Changing an antibody Fv against the bacterial UPF0235 protein WQQ_16460

The target is the UPF0235 protein WQQ_16460: MSATRLRLRVSPKASSNRLVGWHGEALKLRVTAAPERGKANDAVIGLLAEALDVPRQSITLVHGETAQDKIVEIAALDDGEIKRRITAWL

The starting Fv, numbered sequentially along each chain, is: VH: EVKLEESGGGLVQPGGSMKLSCATSGFNDNISRVDWVRQSPEKGLEWVAEIYNKANYYATYYAESVKGRFTISRDDSKRRVYLQMNTLRAEDTGIYYCTGFHKDLGSFAYWGQGTLVTVSA VL: DVVMTQTPLSLPVSLGNQASISCRSSQSLTKKVFGKFLHWYLQKPGQSPKLLIYKASNRASGVPDRFSGSGSGTDFTLKISRVEAEDLGVYFCSQSAHLPPTFGSGTKLEIK

Every structure and every effect on binding described here comes from computation, not from experiment.

The first mutant combines light-chain p.Lys31Arg and p.His98Tyr. Lys31, in CDR-L1, touches target Glu50 and Trp89 and forms a salt bridge with target Asp53, to which His98 in CDR-L3 hydrogen-bonds. After these changes, the binder is predicted to bind more loosely, so the starting design remains the parent sequence. Arg31 pairs with Glu50 instead, and Tyr98 hardly reaches Asp53. Leaving that carboxylate without its partners is the probable cost.

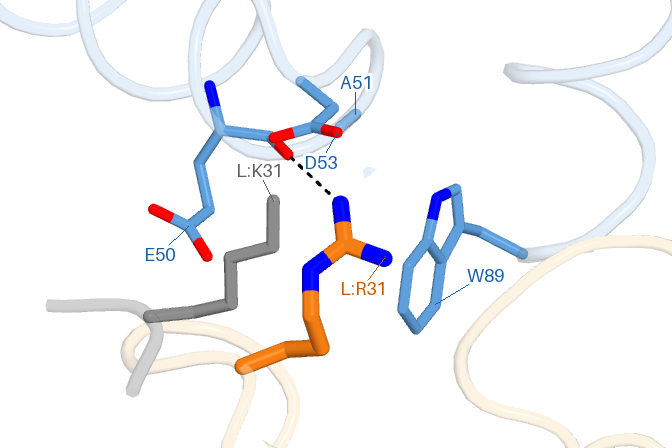
Light-chain p.Lys31Arg is shown near target Glu50, Asp53 and Trp89, with the old side chain gray, the new one orange and target residues blue. Here and below, any dashes link polar atoms that lie close in one sampled model; the description keeps to bonds found in a majority of the models.

Heavy-chain p.Tyr52Val and light-chain p.Leu99Asp replace residues that rest on target Thr87 and Arg84, respectively. Applied to the parent sequence, they are predicted to strongly disfavor binding. No reliable bound arrangement emerges. Aspartate might seem a natural partner for arginine, but both changes remove nonpolar surface, which may matter more.

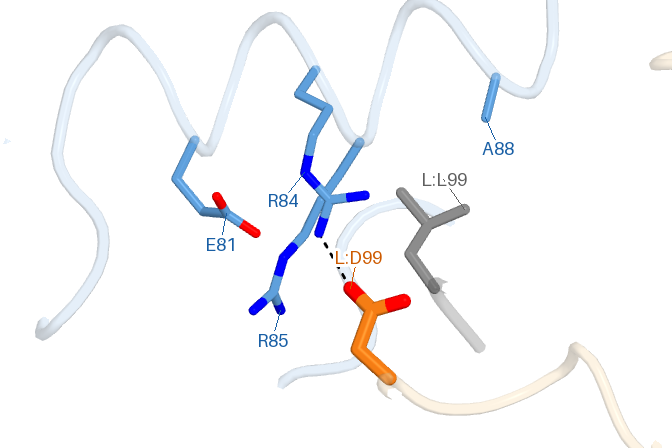
Light-chain p.Leu99Asp is shown near target Glu81, Arg84 and Arg85.

Next come heavy-chain p.Ser32Trp and light-chain p.Phe34Lys and p.His98Arg. Ser32 has no stable contact, His98 bonds to target Asp53, and Phe34 nestles among target Leu47, Glu50, Ala51 and Trp89. The predicted outcome is a large loss of binding. The complex cannot be modelled reliably, though putting a charge in Phe34's largely hydrophobic site is a plausible cause.

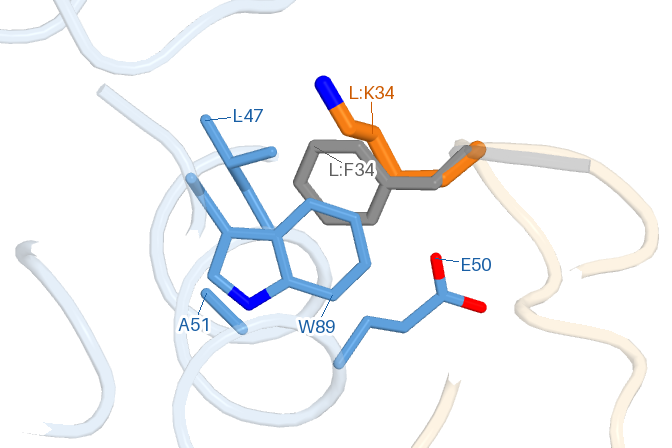
Light-chain p.Phe34Lys, overlaid on the parent pose, is shown with target Leu47, Glu50, Ala51 and Trp89.

Heavy-chain p.Tyr52Phe removes the hydroxyl from the ring on target Thr87, while light-chain p.Phe34Thr shrinks the residue between target Leu47 and Trp89. As a result, much predicted affinity is lost. The binder's placement is uncertain. Threonine may be too small and polar for this patch, or the tyrosine hydroxyl may matter.

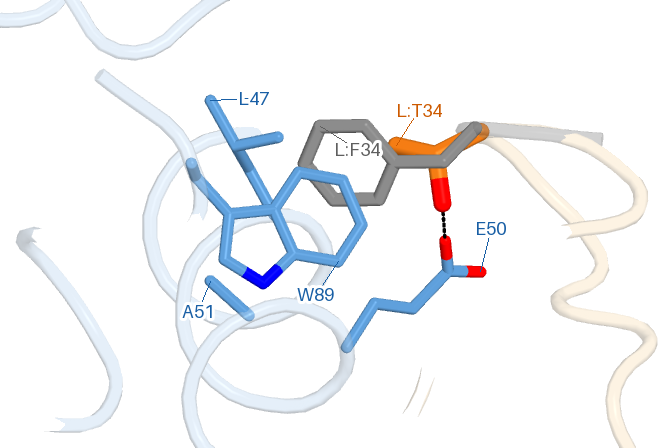
Light-chain p.Phe34Thr is shown with target Leu47, Glu50, Ala51 and Trp89.

Light-chain p.Lys32His alters a residue whose backbone bonds to target Glu50, and p.Phe34Ile alters the ring on the neighboring hydrophobic patch. Together they leave predicted affinity about as is, and the parent sequence stays. His32 keeps the backbone bond, which needs no particular side chain. Ile34 retains phenylalanine's partners, suggesting that a sizable aliphatic group can serve here.

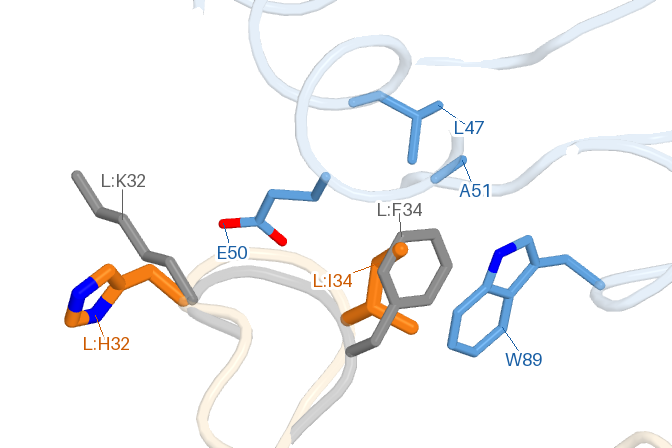
Light-chain p.Phe34Ile and p.Lys32His are shown with target Leu47, Glu50, Ala51 and Trp89.

Heavy-chain p.Gly106Phe adds a ring at a CDR-H3 position with no lasting contact. It comes with light-chain p.Val33His, where valine lies against target Leu47 and Glu50. After these changes, the binder is expected to bind tighter, and this mutant becomes the parent sequence. Phe106 covers target Ala88 and Trp89, while His33 reaches target Asn17 and adds a hydrogen bond to Glu50. Both the extra nonpolar burial and the polar bond could contribute.

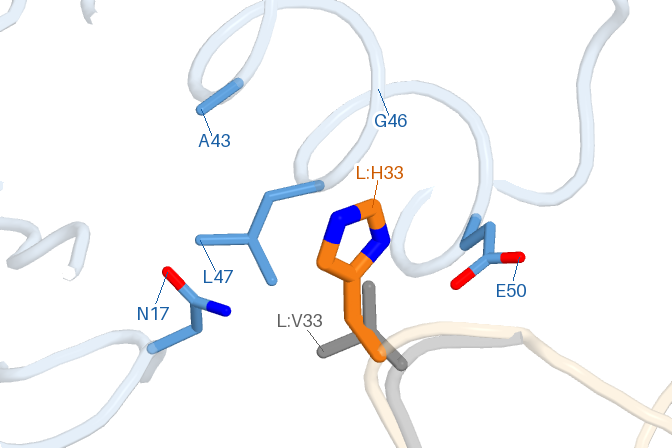
Light-chain p.Val33His is shown with target Asn17, Leu47 and Glu50.

Heavy-chain p.Asn56Gly strips a CDR-H2 side chain from target Thr87, and light-chain p.Lys31Arg again replaces the partner of target Asp53. Applied to the parent sequence, the pair heavily disfavors binding in the model. Arg31 now bridges to both target Glu50 and Asp53, but Gly56 scarcely meets Thr87, and light-chain His33 loses its backbone bond to Glu50. An extra salt bridge apparently cannot offset these losses.

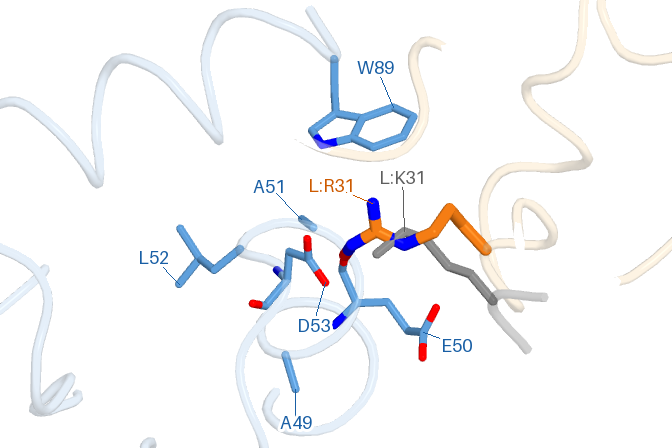
Light-chain p.Lys31Arg is shown with target Glu50, Asp53 and Trp89.

Heavy-chain p.Tyr52Lys and p.Phe106Trp replace the rings on target Thr87 and on target Ala88 and Trp89, respectively. The computed outcome is a loss of binding. Trp106 keeps its partners, and Lys52 bonds to the backbone of target Thr87, Ala88 and Leu90. However, the binder shifts, breaking a salt bridge from heavy-chain Glu50 to target Arg84 and light-chain Lys31's bond to the target backbone. The new bonds may not repay the old ones.

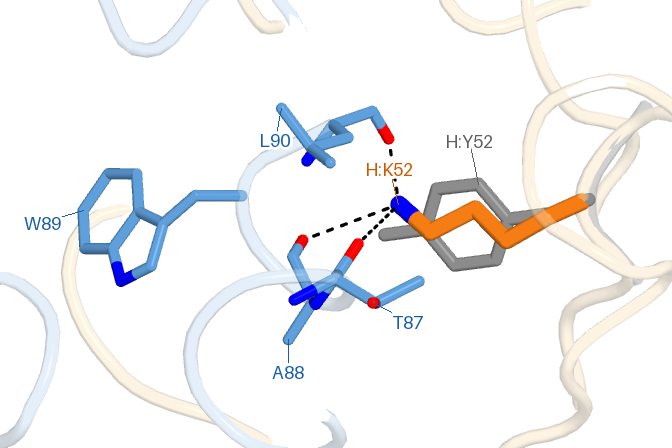
Heavy-chain p.Tyr52Lys is shown near target Thr87, Ala88 and Leu90, with the old binder overlaid on the new pose.

Light-chain p.Lys31Asp and p.Lys32Trp remove adjacent lysines, both bonded to target Glu50 and the former also to target Asp53. As a result, predicted affinity falls sharply. The model finds no trustworthy pose. Asp31 would face acidic residues, so repulsion is a reasonable guess, although tryptophan's bulk may also interfere.

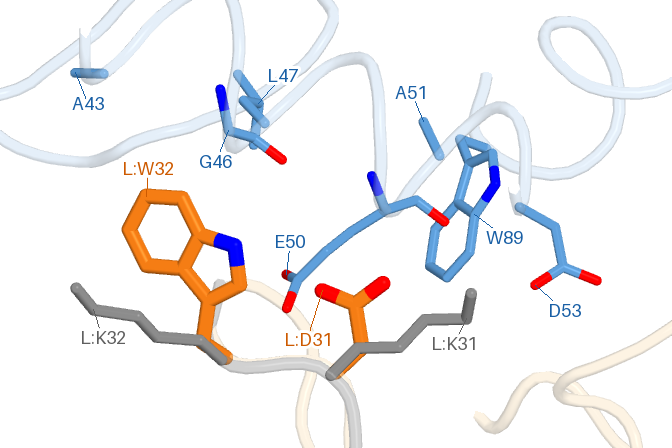
Light-chain p.Lys31Asp and p.Lys32Trp, overlaid on the parent pose, are shown with target Glu50, Asp53 and Trp89.

Heavy-chain p.Phe106Leu replaces the ring on target Ala88 and Trp89, and light-chain p.Lys31Asn neutralizes the partner of target Asp53. These changes greatly weaken predicted affinity. No dependable structure results, but asparagine cannot form a salt bridge, and leucine offers Trp89 less flat surface.

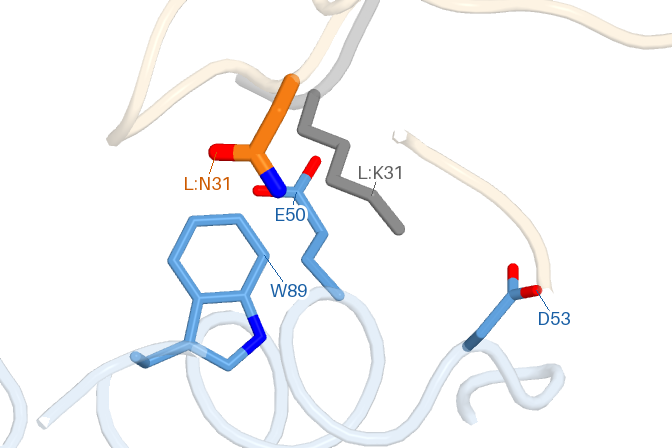
Light-chain p.Lys31Asn, overlaid on the parent pose, is shown with target Glu50, Asp53 and Trp89.

The next mutant carries heavy-chain p.Asn56Ile and p.Phe106Ile with light-chain p.Leu99Phe. On the target, Asn56 touches Thr87, Phe106 touches Ala88 and Trp89, and Leu99 touches Arg84 and Arg85. After these changes, the binder is predicted to bind far more loosely. Its position is unresolved. All the replacements are hydrophobic, which suggests that nonpolar character is insufficient without a matching shape.

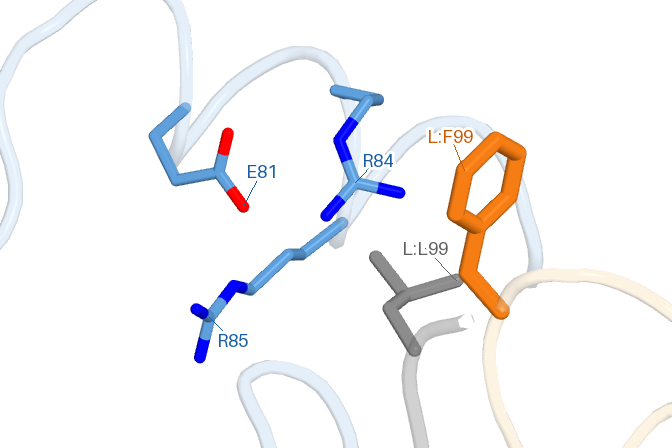
Light-chain p.Leu99Phe is shown near target Glu81, Arg84 and Arg85.

Heavy-chain p.Tyr52Arg replaces the ring on target Thr87, and light-chain p.Lys32Ser shortens a residue holding target Glu50 through its backbone. Applied to the parent sequence, the pair is predicted to be roughly binding-neutral and is not kept. Ser32 adds a hydrogen bond to Glu50. Arg52 bonds to Thr87 but sits near the positive target Arg84, so gains and repulsion may cancel.

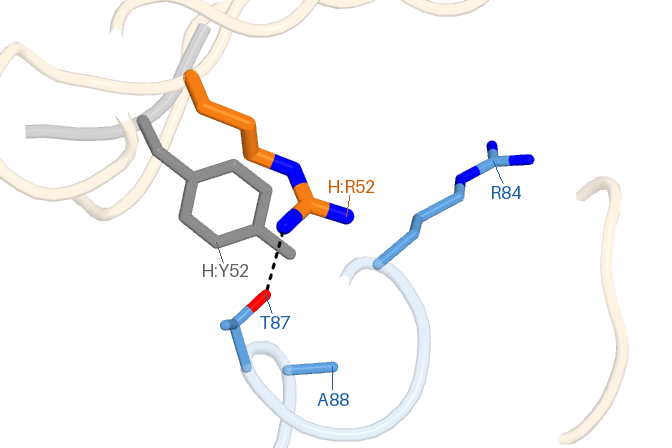
Heavy-chain p.Tyr52Arg is shown with target Arg84, Thr87 and Ala88.

Heavy-chain p.Phe101Tyr and p.Lys103Arg both lie in CDR-H3, where Phe101 makes no consistent contact and Lys103 only grazes target Leu90. The predicted outcome is a gain in binding, making this the parent sequence. Tyr101 brushes target Ala88. Arg103 settles against Leu90 and makes a backbone hydrogen bond with target Arg18, despite their like charges, while heavy-chain Asp104 gains a salt bridge to Arg18. The loop seems better seated, although Phe106 lets go of Ala88.

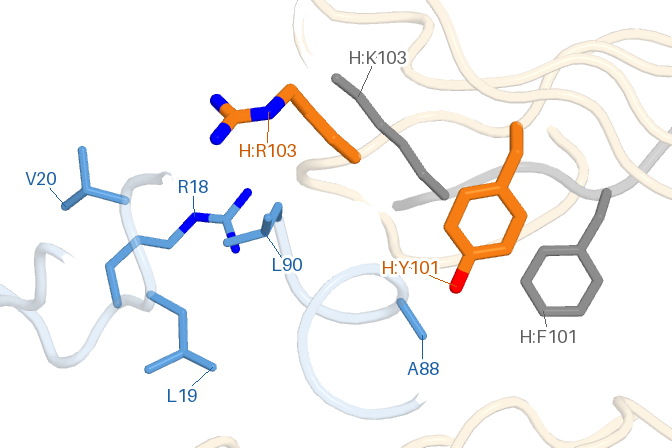
Heavy-chain p.Lys103Arg and p.Phe101Tyr are shown with target Arg18, Ala88 and Leu90.

Heavy-chain p.Arg103Glu reverses the charge beside target Arg18 and Leu90, and light-chain p.Phe34Ile again replaces the ring between target Leu47 and Trp89. As a result, a great deal of predicted affinity is lost. Glu103 hardly engages either neighbor, despite its charge complementing Arg18. This time Ile34 misses target Glu50 and Ala51, so its earlier tolerance may depend on context.

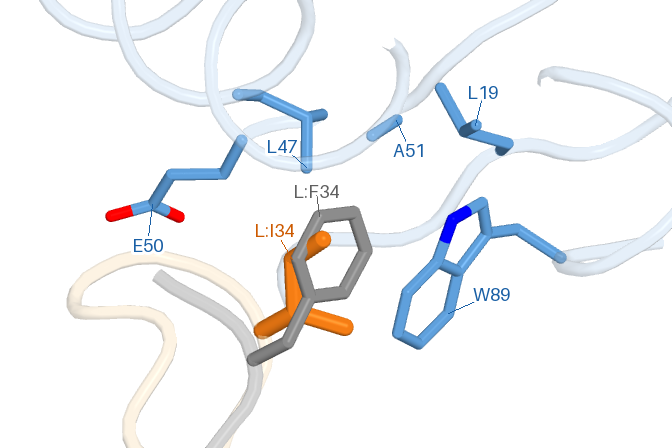
Light-chain p.Phe34Ile is shown with target Leu47, Glu50, Ala51 and Trp89.

Heavy-chain p.Arg103Lys and light-chain p.His33Val restore starting residues. Arg103 touches target Arg18 and Leu90, while His33 contacts target Asn17, Gly46, Leu47 and Glu50. The reversions markedly weaken predicted affinity. Lys103 stays near Arg18's positive charge but loses the bond to it and the Leu90 contact, and Val33 cannot supply histidine's side-chain bond to Glu50. At least one of the displaced residues therefore appears important.

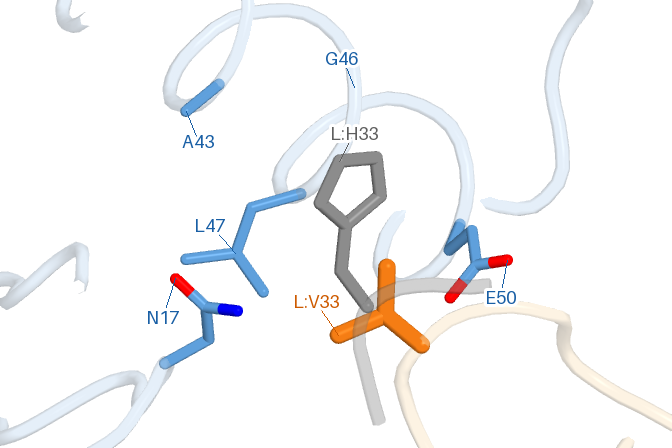
Light-chain p.His33Val is shown with target Asn17, Gly46, Leu47 and Glu50.

Heavy-chain p.Asn28Thr and p.Asn53Asp alter residues with no persistent target contact, and light-chain p.Phe37Leu alters one resting on target Trp89. After these changes, the binder is predicted to bind tighter, and all three enter the parent sequence. Leu37 still meets Trp89, and light-chain His33 packs against target Asn17. Thr28 and Asp53 of the heavy chain remain out of contact, and CDR-H3 loses both its bonds and its repulsion with target Arg18. The contacts do not clearly explain the gain.

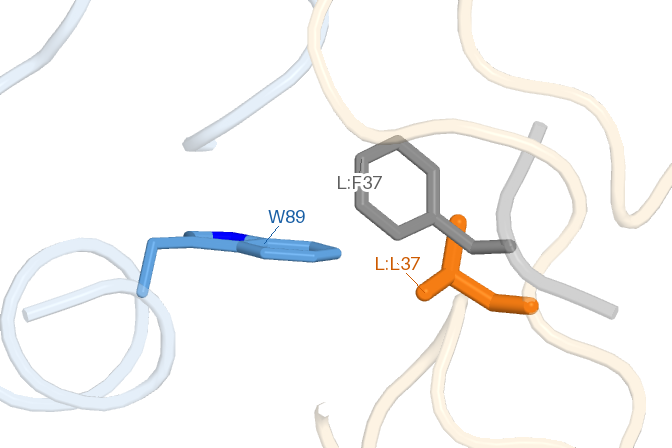
Light-chain p.Phe37Leu is shown with target Trp89.

Heavy-chain p.Tyr52Phe and light-chain p.Leu37Ala trim the residues on target Thr87 and Trp89, respectively. Applied to the parent sequence, they strongly disfavor binding in the prediction. Phe52 still lies on Thr87, but Ala37 almost loses Trp89. Uncovering the tryptophan is a likely cause, although the missing hydroxyl cannot be excluded.

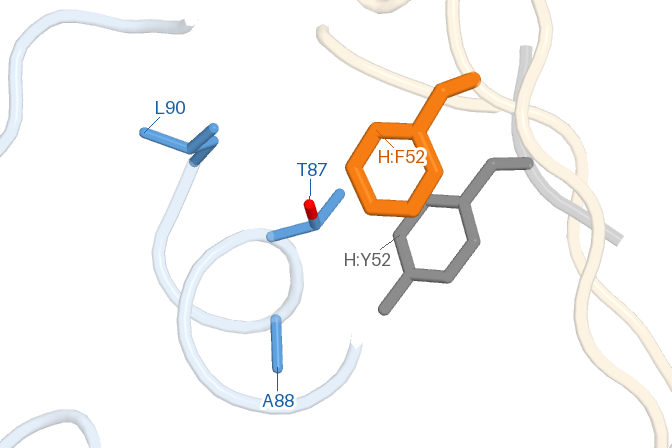
Heavy-chain p.Tyr52Phe is shown with target Thr87, Ala88 and Leu90.

Heavy-chain p.Tyr101Val and p.Phe106His accompany light-chain p.Leu37Tyr. Tyr101 skims target Ala88, while Phe106 and Leu37 both press on target Trp89. The computed outcome is a large loss of binding. Val101 loses touch with the target, but His106 and Tyr37 retain Trp89, and His106 bonds to Ala88's backbone. The contacts explain little, though more polar rings may suit Trp89 less well.

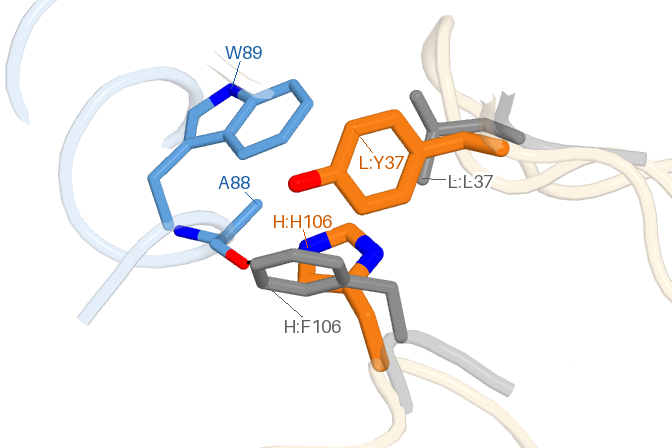
Heavy-chain p.Phe106His and light-chain p.Leu37Tyr are shown with target Ala88 and Trp89.

The best design carries heavy-chain p.Asn28Thr, p.Asn53Asp, p.Phe101Tyr, p.Lys103Arg and p.Gly106Phe with light-chain p.Val33His and p.Phe37Leu. It has a confidently modelled interface and is predicted to bind far better than the starting design.

Its sequence is: VH: EVKLEESGGGLVQPGGSMKLSCATSGFTDNISRVDWVRQSPEKGLEWVAEIYDKANYYATYYAESVKGRFTISRDDSKRRVYLQMNTLRAEDTGIYYCTGYHRDLFSFAYWGQGTLVTVSA VL: DVVMTQTPLSLPVSLGNQASISCRSSQSLTKKHFGKLLHWYLQKPGQSPKLLIYKASNRASGVPDRFSGSGSGTDFTLKISRVEAEDLGVYFCSQSAHLPPTFGSGTKLEIK

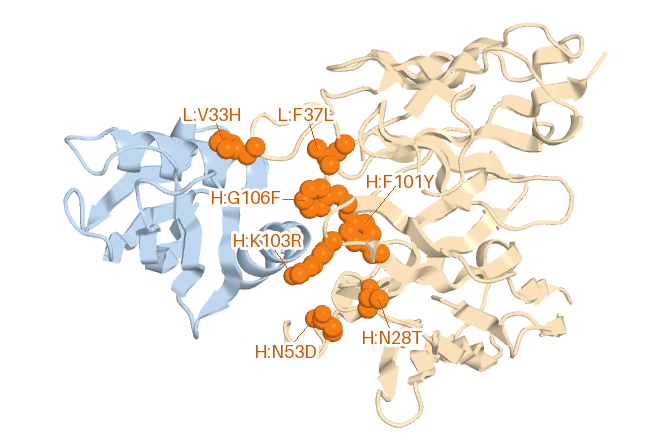
The final complex is shown with the target pale blue, the binder pale orange and side chains that differ from the start as orange spheres.

Because changes always came in groups, preferences at single positions are inferences. The predictions favor surrounding target Trp89 with substantial nonpolar side chains: heavy-chain Phe106, light-chain Leu37 and light-chain Phe34, which also covers target Leu47 and Ala51. At the acidic target Glu50 and Asp53, they favor light-chain Lys31 for its charge and His33 and His98 for hydrogen bonds. Light-chain position 32 works through its backbone and appears more permissive.

Near the target's C-terminus, the predictions favor heavy-chain Tyr52 and Asn56 on Thr87 and heavy-chain Arg103 on Leu90. Target Arg84 is held by a salt bridge from heavy-chain Glu50 and by packing from heavy-chain Tyr61 and light-chain Leu99. The models argue against small or polar replacements around Trp89, removing the positive charge facing target Asp53, and giving up close packing for a hoped-for charge pair.